# A nanobody interface with a bacterial DUF1476 protein

The target was a bacterial DUF1476 domain-containing protein: MSSMRDRQEGFEKKYAMDEETKFKAMARRNKLLGLWAAEKLGKSGADADAYAKEVVRADFEEAGDEDVFRKVRGDFDAAGVAQTDIQIRGAMAELLITAVEQIKTS

The starting binder was this nanobody: EVQLVESGGGLVQPGGSLTLSCAASGFTFSVSKMAWYRQAPGKKRELVAGVAPGGLTVYMDSVKGRFTISRDNAKNSVYLQMNSLRAEDTAVYYCAAITYRSGVTRYWGQGTLVTVSS

Here is the predicted structure of the unmutated complex.
Amino acid sequence: MSSMRDRQEGFEKKYAMDEETKFKAMARRNKLLGLWAAEKLGKSGADADAYAKEVVRADFEEAGDEDVFRKVRGDFDAAGVAQTDIQIRGAMAELLITAVEQIKTS
Amino acid sequence: EVQLVESGGGLVQPGGSLTLSCAASGFTFSVSKMAWYRQAPGKKRELVAGVAPGGLTVYMDSVKGRFTISRDNAKNSVYLQMNSLRAEDTAVYYCAAITYRSGVTRYWGQGTLVTVSS
């Protein structure tokens, strides 16, 4: 494997794998975030699972984190849950770390 | 250039099955969220099913249990298996890619028509 094309393909595979891990973790994080938010909303069991699916579904609106943040923020506001924007974004960051660990050990 | 090419639409009887395919090019498929949307005449385009990088799937309530979305990263393709079709499933079905590329967040195919009728 010494051609310029082979080295270019190797770099592209490594880059895609790094990106793939990132985006797999973001997808997993959104499910974890939904479960976290469901607890704050007083949901359990099947109701918590259903809410987490709604949060994951919201992620198909845009690339990035803002659609899921807005979903959770709106639901907390409607239910009177006293989580601040900083607390929600902090949970998103902490759960991303958790999701990365889960992807790496799977 | 990003391209999404749908195929597999057609006329089918109620209770029948169809498989839609979407072949993708021009972006890194494996890191993209892929989805099927549909739009019936006079209605808003709605998310039917989605599949995230890593395989997590979502479905609209009315198709859950009847439709299955899947992806094949080796073929840069996403599929929608539609079973137990009903007249209300009649629509133009669109493949969509949600990806990070220079700030562009969503790309659409041209659509494929599914008609469910006796």

The site comprised two helical stretches of the target, Glu19 to Lys31 and Lys53 to Glu61, and an adjoining loop. It mixed hydrophobic residues, including Phe23, Val56 and Phe60, with acidic and basic ones. The nanobody met it with its three binding loops (CDR1, CDR2 and CDR3) and some framework. Numbering here is sequential along each chain.

All structures and binding effects were predicted by computer, and none was measured. Each design was built from the best one so far, called the working design, and compared with it.

## CDR1, CDR2 and the CDR3 base

The first design changed valine 51 to lysine and glycine 54 to glutamate, CDR2 residues that grazed target Phe60 and Lys24, respectively. Predicted affinity decreased, and both were discarded. No reliable binding pose emerged, so contacts could not explain the loss.

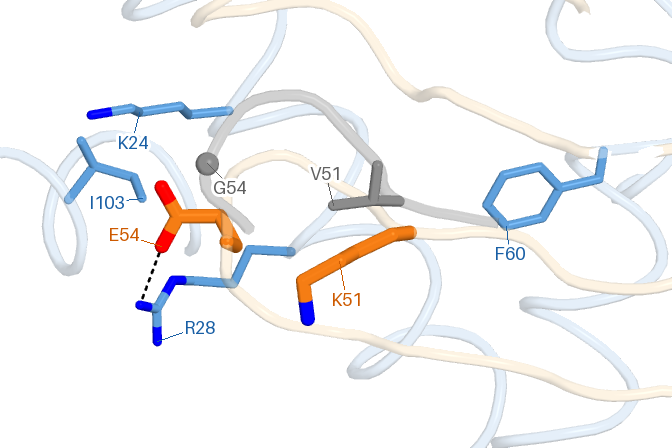
Valine 51 to lysine and glycine 54 to glutamate, with old side chains gray, new ones orange, and target residues including Lys24, Arg28 and Phe60 blue. Only one of the repeated predictions is pictured each time, with dashes for its possible hydrogen bonds; some don't hold up in repeat predictions, and the text doesn't count them.

In CDR1, serine 30 to threonine was paired with valine 31 to proline. The serine had brushed target Glu20, while the valine lay against Glu19, Glu20 and Phe23. This pair lowered predicted affinity and was dropped. The pose was again uncertain, though proline may have constrained the loop unfavorably.

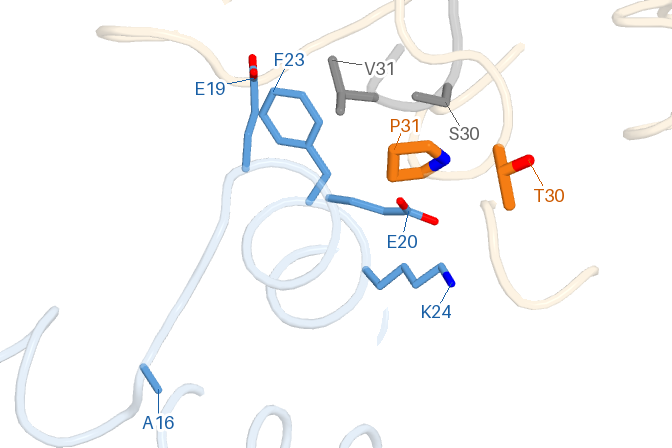
Serine 30 to threonine and valine 31 to proline, near target Glu19, Glu20 and Phe23.

Next came glycine 50 to valine, leucine 56 to isoleucine and tyrosine 59 to aspartate. The originals had, respectively, grazed target Phe60, contacted Val56 and made a backbone hydrogen bond to Arg57. A large decrease in predicted affinity left the starting design in place. Without a dependable pose, the cause remained unclear.

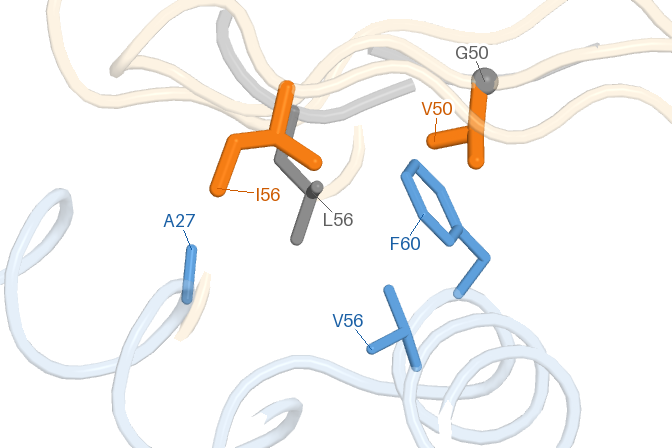
Glycine 50 to valine and leucine 56 to isoleucine, overlaid on the earlier pose with target Ala27, Val56 and Phe60.

Proline 53 to glutamine was combined with arginine 106 to lysine. The proline had rested on target Phe23 and Lys24, and the arginine had hydrogen-bonded to the backbone of Phe60 and Glu61. Predicted affinity increased, making this the working design. The glutamine bonded to the backbone of target Phe23, while the lysine kept only faint contact. Binder Ala35 and Leu47 settled against target Phe60, suggesting that a changed fit outweighed the lost bonds.

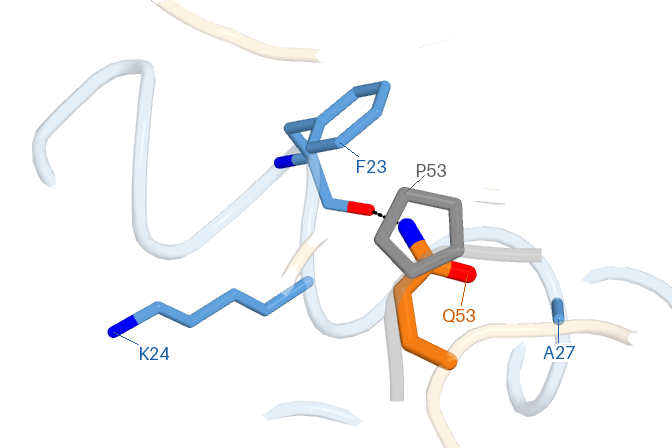
Proline 53 to glutamine, beside target Phe23, Lys24 and Ala27.

The following design changed valine 31 to alanine, glycine 54 to aspartate and serine 102 to glycine. Only the valine had a steady partner, by then target Lys24. Predicted affinity rose, and all three were retained. The new residues made little or no contact, but binder Lys33 gained packing with target Phe23, and binder Ile98 moved from that ring to target Phe60. The benefit may therefore have been indirect.

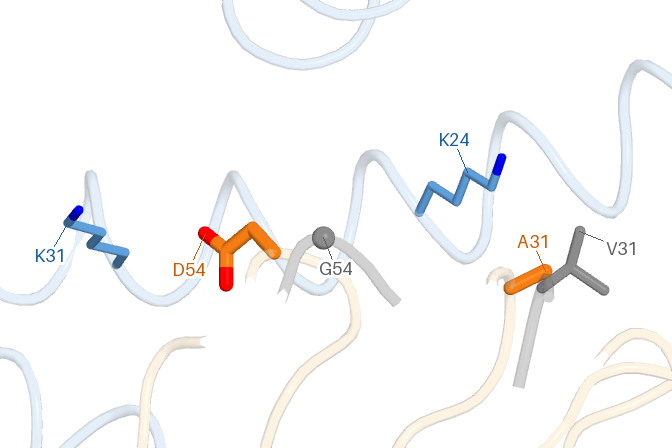
Valine 31 to alanine and glycine 54 to aspartate, with target Lys24 and Lys31.

Alanine 31 to asparagine and glutamine 53 to proline replaced two residues in light contact with target Phe23 and Lys24. Predicted affinity was essentially unchanged, and neither was adopted. The asparagine hydrogen-bonded to target Glu20 and Lys24, and the proline leaned on Lys24. Packing lost elsewhere, at target Lys53 and Phe60, perhaps offset these gains.

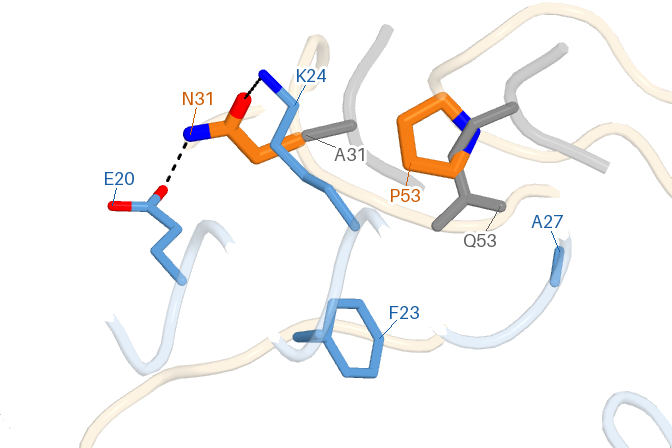
Alanine 31 to asparagine and glutamine 53 to proline, near target Glu20, Phe23 and Lys24.

## Around the target's Phe23 and Phe60

Valine 51 to alanine, threonine 57 to histidine and isoleucine 98 to valine were tested together. The first two residues had skimmed target Phe60 and Lys53, respectively, and the isoleucine had pressed against Phe60. Predicted affinity held about level, so the working design stood. The alanine and histidine remained peripheral, while the new valine met target Phe23, plausibly an even trade of hydrophobic contacts.

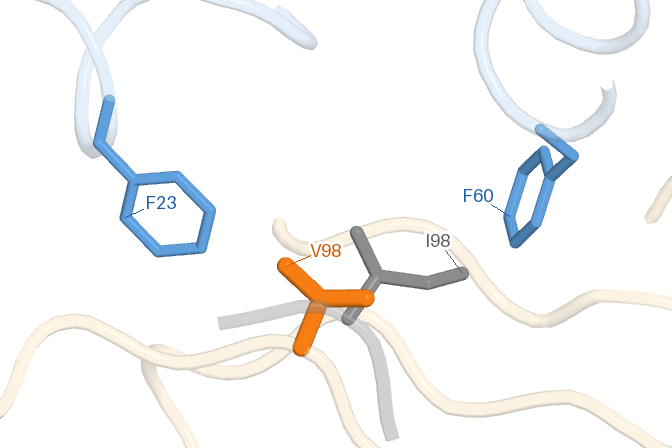
Isoleucine 98 to valine, with target Phe23 and Phe60.

Alanine 52 to threonine accompanied lysine 106 to arginine. Both old residues had made only glancing contact with target Phe60, the lysine also with Glu61. Predicted affinity increased greatly, and this became the working design. The threonine packed against target Phe60, the restored arginine hydrogen-bonded to that residue's backbone, and binder Asp54 gained a salt bridge with target Lys24. Holding Phe60 in two ways probably helped, although neither substitution was tested alone.

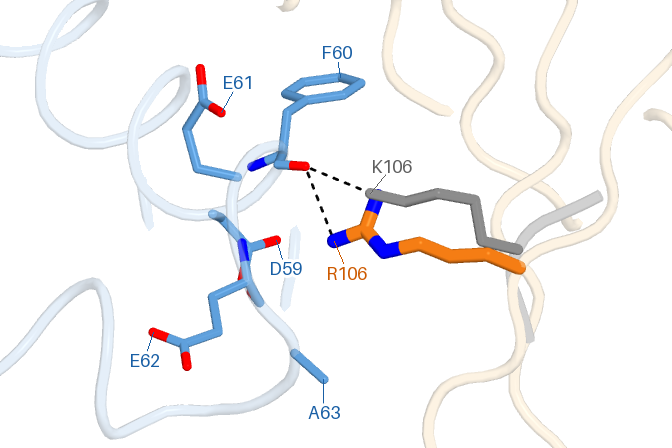
Lysine 106 to arginine, beside target Asp59 through Ala63.

Another design changed alanine 31 to valine and lysine 33 to arginine. The alanine had contacted target Glu20, and the lysine had lain against Phe23 and Phe60 while forming a salt bridge with Asp59. Predicted affinity fell, and the pair was rejected. Arginine preserved the lysine's contacts, but valine met target Lys24 instead, and binder Thr28 lost its hydrogen bond and packing with target Glu20. A loosened CDR1 was one possible cause.

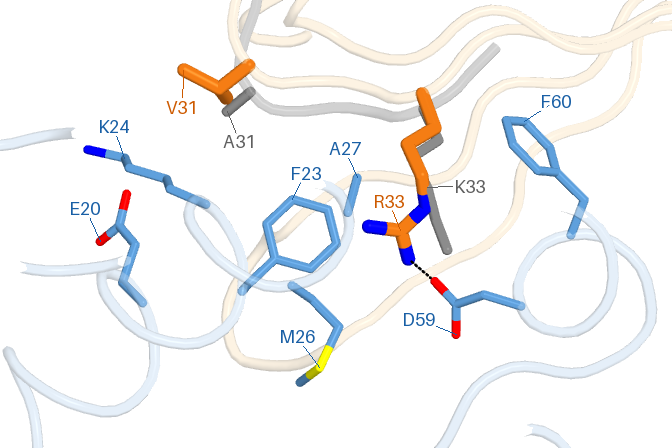
Alanine 31 to valine and lysine 33 to arginine, with target Glu20, Phe23, Lys24, Asp59 and Phe60.

Threonine 52 to tyrosine and threonine 57 to tryptophan replaced one residue seated on target Phe60 and another just reaching Lys53. The result was lower predicted affinity, so both threonines stayed. The tyrosine contacted target Ala27, Val56 and Phe60 and hydrogen-bonded to Asn30 and Asp59, while the tryptophan lay against Lys53. However, the salt bridge to target Lys24 and a backbone hydrogen bond to Glu19 disappeared, suggesting that the bulky rings displaced useful interactions.

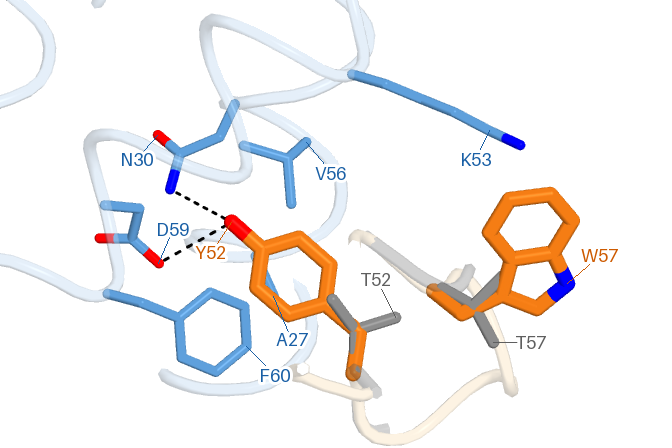
Threonine 52 to tyrosine and threonine 57 to tryptophan, near target Asn30, Lys53, Asp59 and Phe60.

Threonine 57 to tyrosine was then paired with threonine 99 to tryptophan, at positions bordering target Lys53 and Phe23, respectively. Predicted affinity declined, and neither was kept. Both rings made only marginal contact, leaving the decrease unexplained.

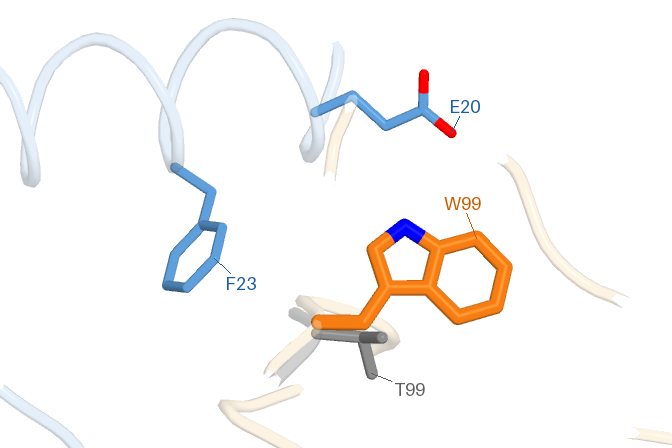
Threonine 99 to tryptophan, with target Glu20 and Phe23.

## The CDR3 tip and the CDR2 face

Glutamine 53 to glutamate came with arginine 101 to tyrosine. The glutamine had rested on target Lys24, and the arginine had scarcely reached Glu19. The design decreased predicted affinity and was set aside. The glutamate contacted target Phe23 and Lys24, and the tyrosine Glu19 and Phe23. Binder Thr28 and Ala31 both lost their hold on target Glu20, which may have cost more than the new packing supplied.

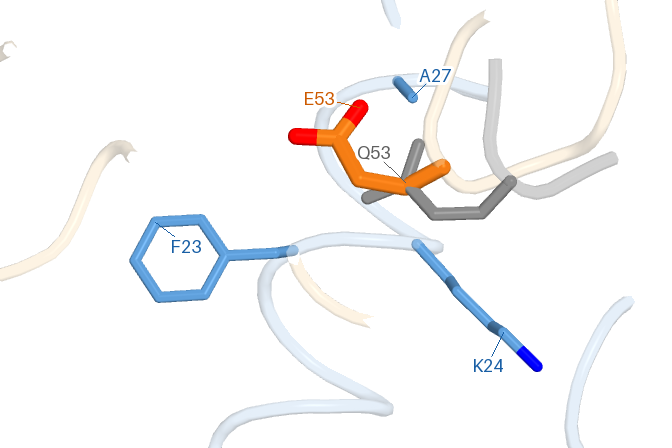
Glutamine 53 to glutamate, beside target Phe23, Lys24 and Ala27.

The next substitutions were alanine 31 to valine, glutamine 53 to proline and glycine 102 to arginine. The alanine and glutamine had contacted target Glu20 and Lys24, respectively, and the glycine's backbone had hydrogen-bonded to Glu19. Predicted affinity dropped, and none was carried forward. Valine and proline maintained the packing, but arginine found no steady partner, and binder Asp54 lost its bridge to target Lys24. The two missing polar interactions probably contributed.

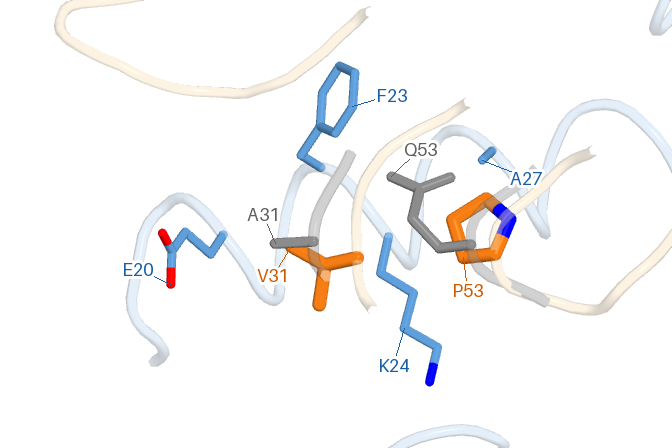
Alanine 31 to valine and glutamine 53 to proline, near target Glu20, Phe23 and Lys24.

Glycine 50 to aspartate was combined with tyrosine 100 to asparagine. The glycine had grazed target Phe60, whereas the tyrosine had spanned Glu19, Phe23 and Met26. Predicted affinity decreased sharply, and both were discarded. The aspartate contacted target Phe60 and formed a salt bridge with Arg57, but the asparagine reached only Phe23, and binder Lys33 lost its bridge to target Asp59. Crowding near Phe60, loss of the broad tyrosine ring, or both could have been responsible.

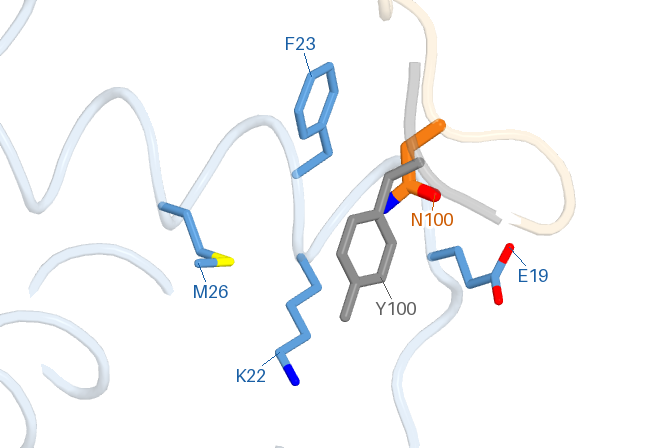
Tyrosine 100 to asparagine, with target Glu19, Lys22, Phe23 and Met26.

A further design changed glutamine 53 to alanine, isoleucine 98 to phenylalanine and tyrosine 100 to arginine. Their respective target partners had been Lys24, Phe60 and the patch of Glu19, Phe23 and Met26. A steep fall in predicted affinity ruled it out. Alanine and phenylalanine kept those partners. Arginine stayed on target Phe23 and paired with Glu19, but left Met26 and brought positive charge close to Lys22, so repulsion may have compounded the lost packing.

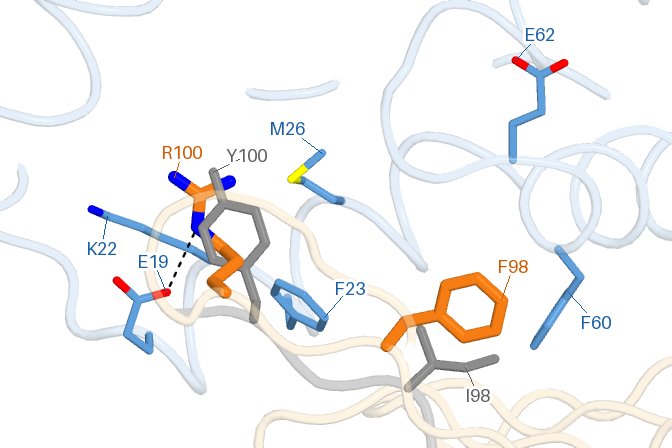
Isoleucine 98 to phenylalanine and tyrosine 100 to arginine, near target Glu19, Lys22, Phe23 and Phe60.

Glycine 50 to methionine, leucine 56 to threonine and threonine 99 to valine followed. The leucine had lain across target Lys31, Lys53 and Val56, while the glycine and threonine had brushed Phe60 and Phe23, respectively. Predicted affinity was much lower, and the working design remained. Methionine contacted target Arg57 and Phe60, the new threonine retained only Val56, and valine had no stable contact. Binder Leu47 lost target Phe60, and the bridge to target Asp59 broke, consistent with crowding at position 50 alongside reduced coverage at 56.

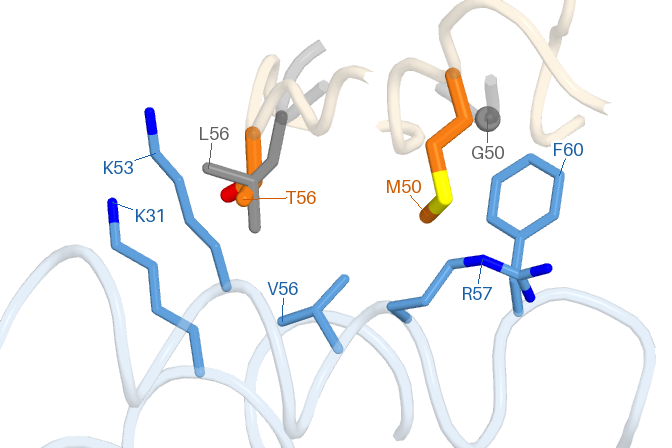
Glycine 50 to methionine and leucine 56 to threonine, with target Lys31, Lys53, Val56, Arg57 and Phe60.

Threonine 28 to aspartate was joined by tyrosine 59 to histidine and tyrosine 100 to lysine. The first two residues had hydrogen-bonded to target Glu20 and Arg57, respectively, and the third had covered Glu19, Phe23 and Met26. Predicted affinity decreased, and the set was dropped. Histidine preserved the bond to target Arg57, which used the binder's backbone. Aspartate faced the like-charged target Glu20, and lysine missed Met26, both plausible penalties.

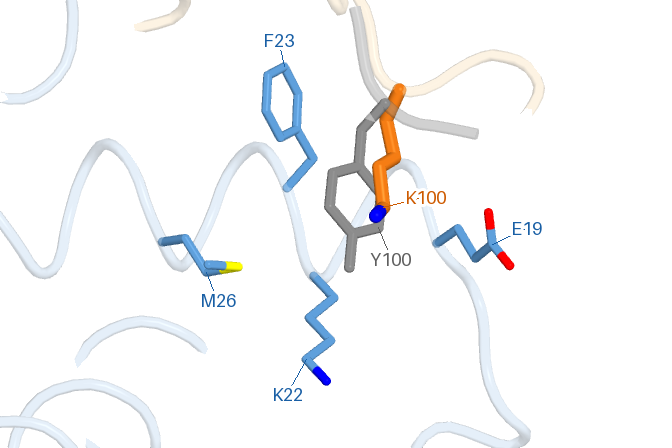
Tyrosine 100 to lysine, beside target Glu19, Lys22, Phe23 and Met26.

Alanine 35 to isoleucine, glutamine 53 to phenylalanine and leucine 56 to glutamate were introduced together. On the target, the alanine had contacted Phe60, the glutamine Lys24, and the leucine Lys31, Lys53 and Val56. Predicted affinity decreased greatly, and none was retained. Isoleucine stayed on target Phe60, phenylalanine spread over Lys24, Ala27, Arg28 and Ile103, and glutamate formed salt bridges with Lys31 and Lys53. Yet hydrogen bonds to target Glu20 and the Phe60 backbone vanished, suggesting that local gains disturbed the wider fit.

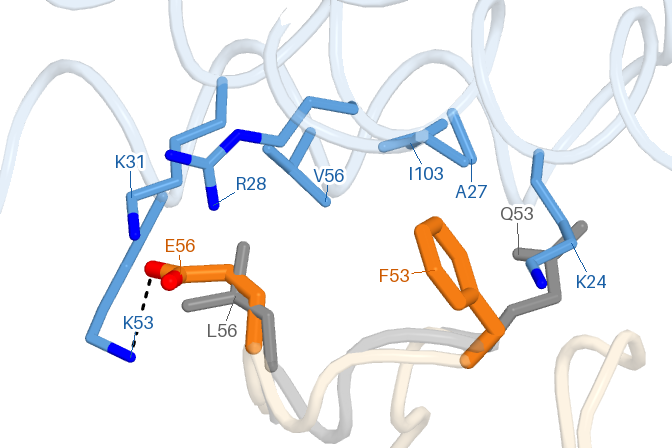
Glutamine 53 to phenylalanine and leucine 56 to glutamate, near target Lys24, Arg28, Lys31, Lys53 and Val56.

## The whole interface

The best design was the one that introduced binder Thr52 and restored Arg106: EVQLVESGGGLVQPGGSLTLSCAASGFTFSASKMAWYRQAPGKKRELVAGVTQDGLTVYMDSVKGRFTISRDNAKNSVYLQMNSLRAEDTAVYYCAAITYRGGVTRYWGQGTLVTVSS

Its predicted affinity was far above that of the start, and its interface was modelled with confidence. It carried valine 31 to alanine, alanine 52 to threonine, proline 53 to glutamine, glycine 54 to aspartate and serine 102 to glycine.

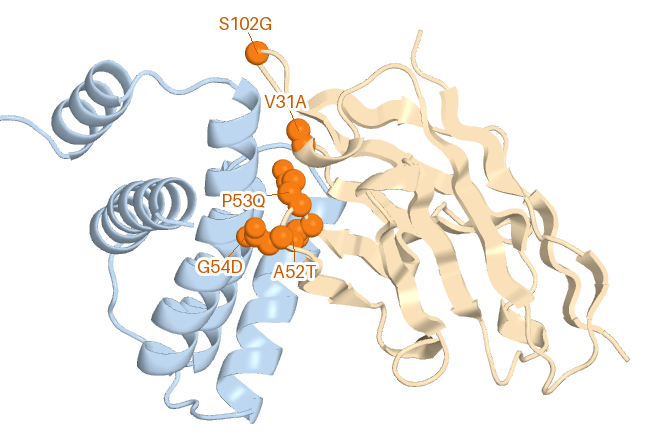
The final complex, with the target pale blue, the binder pale orange and side chains differing from the start as orange spheres.

Because substitutions came in groups, preferences at single positions remained inferences. The predictions favored surrounding target Phe60 with small or aliphatic side chains (binder Ala35, Leu47, Thr52, Val58 and Ile98) while binder Tyr37 and Arg106 hydrogen-bonded to its backbone. They also favored an aromatic residue at binder position 100, over target Phe23 and Met26, and leucine at 56, against target Val56 and the neighboring lysines.

Around this core, the preferred polar contacts joined binder Lys33 to target Asp59, binder Asp54 to target Lys24 and Arg28, binder Thr28 to target Glu20, and the backbone of binder Gly102 to target Glu19. The predictions argued against adding a side chain at binder position 50, large aromatic rings at 52 and 57, negative charge at 28, and replacing Leu56 or Tyr100. Above all, they favored keeping this network intact over adding bulk or salt bridges at its expense.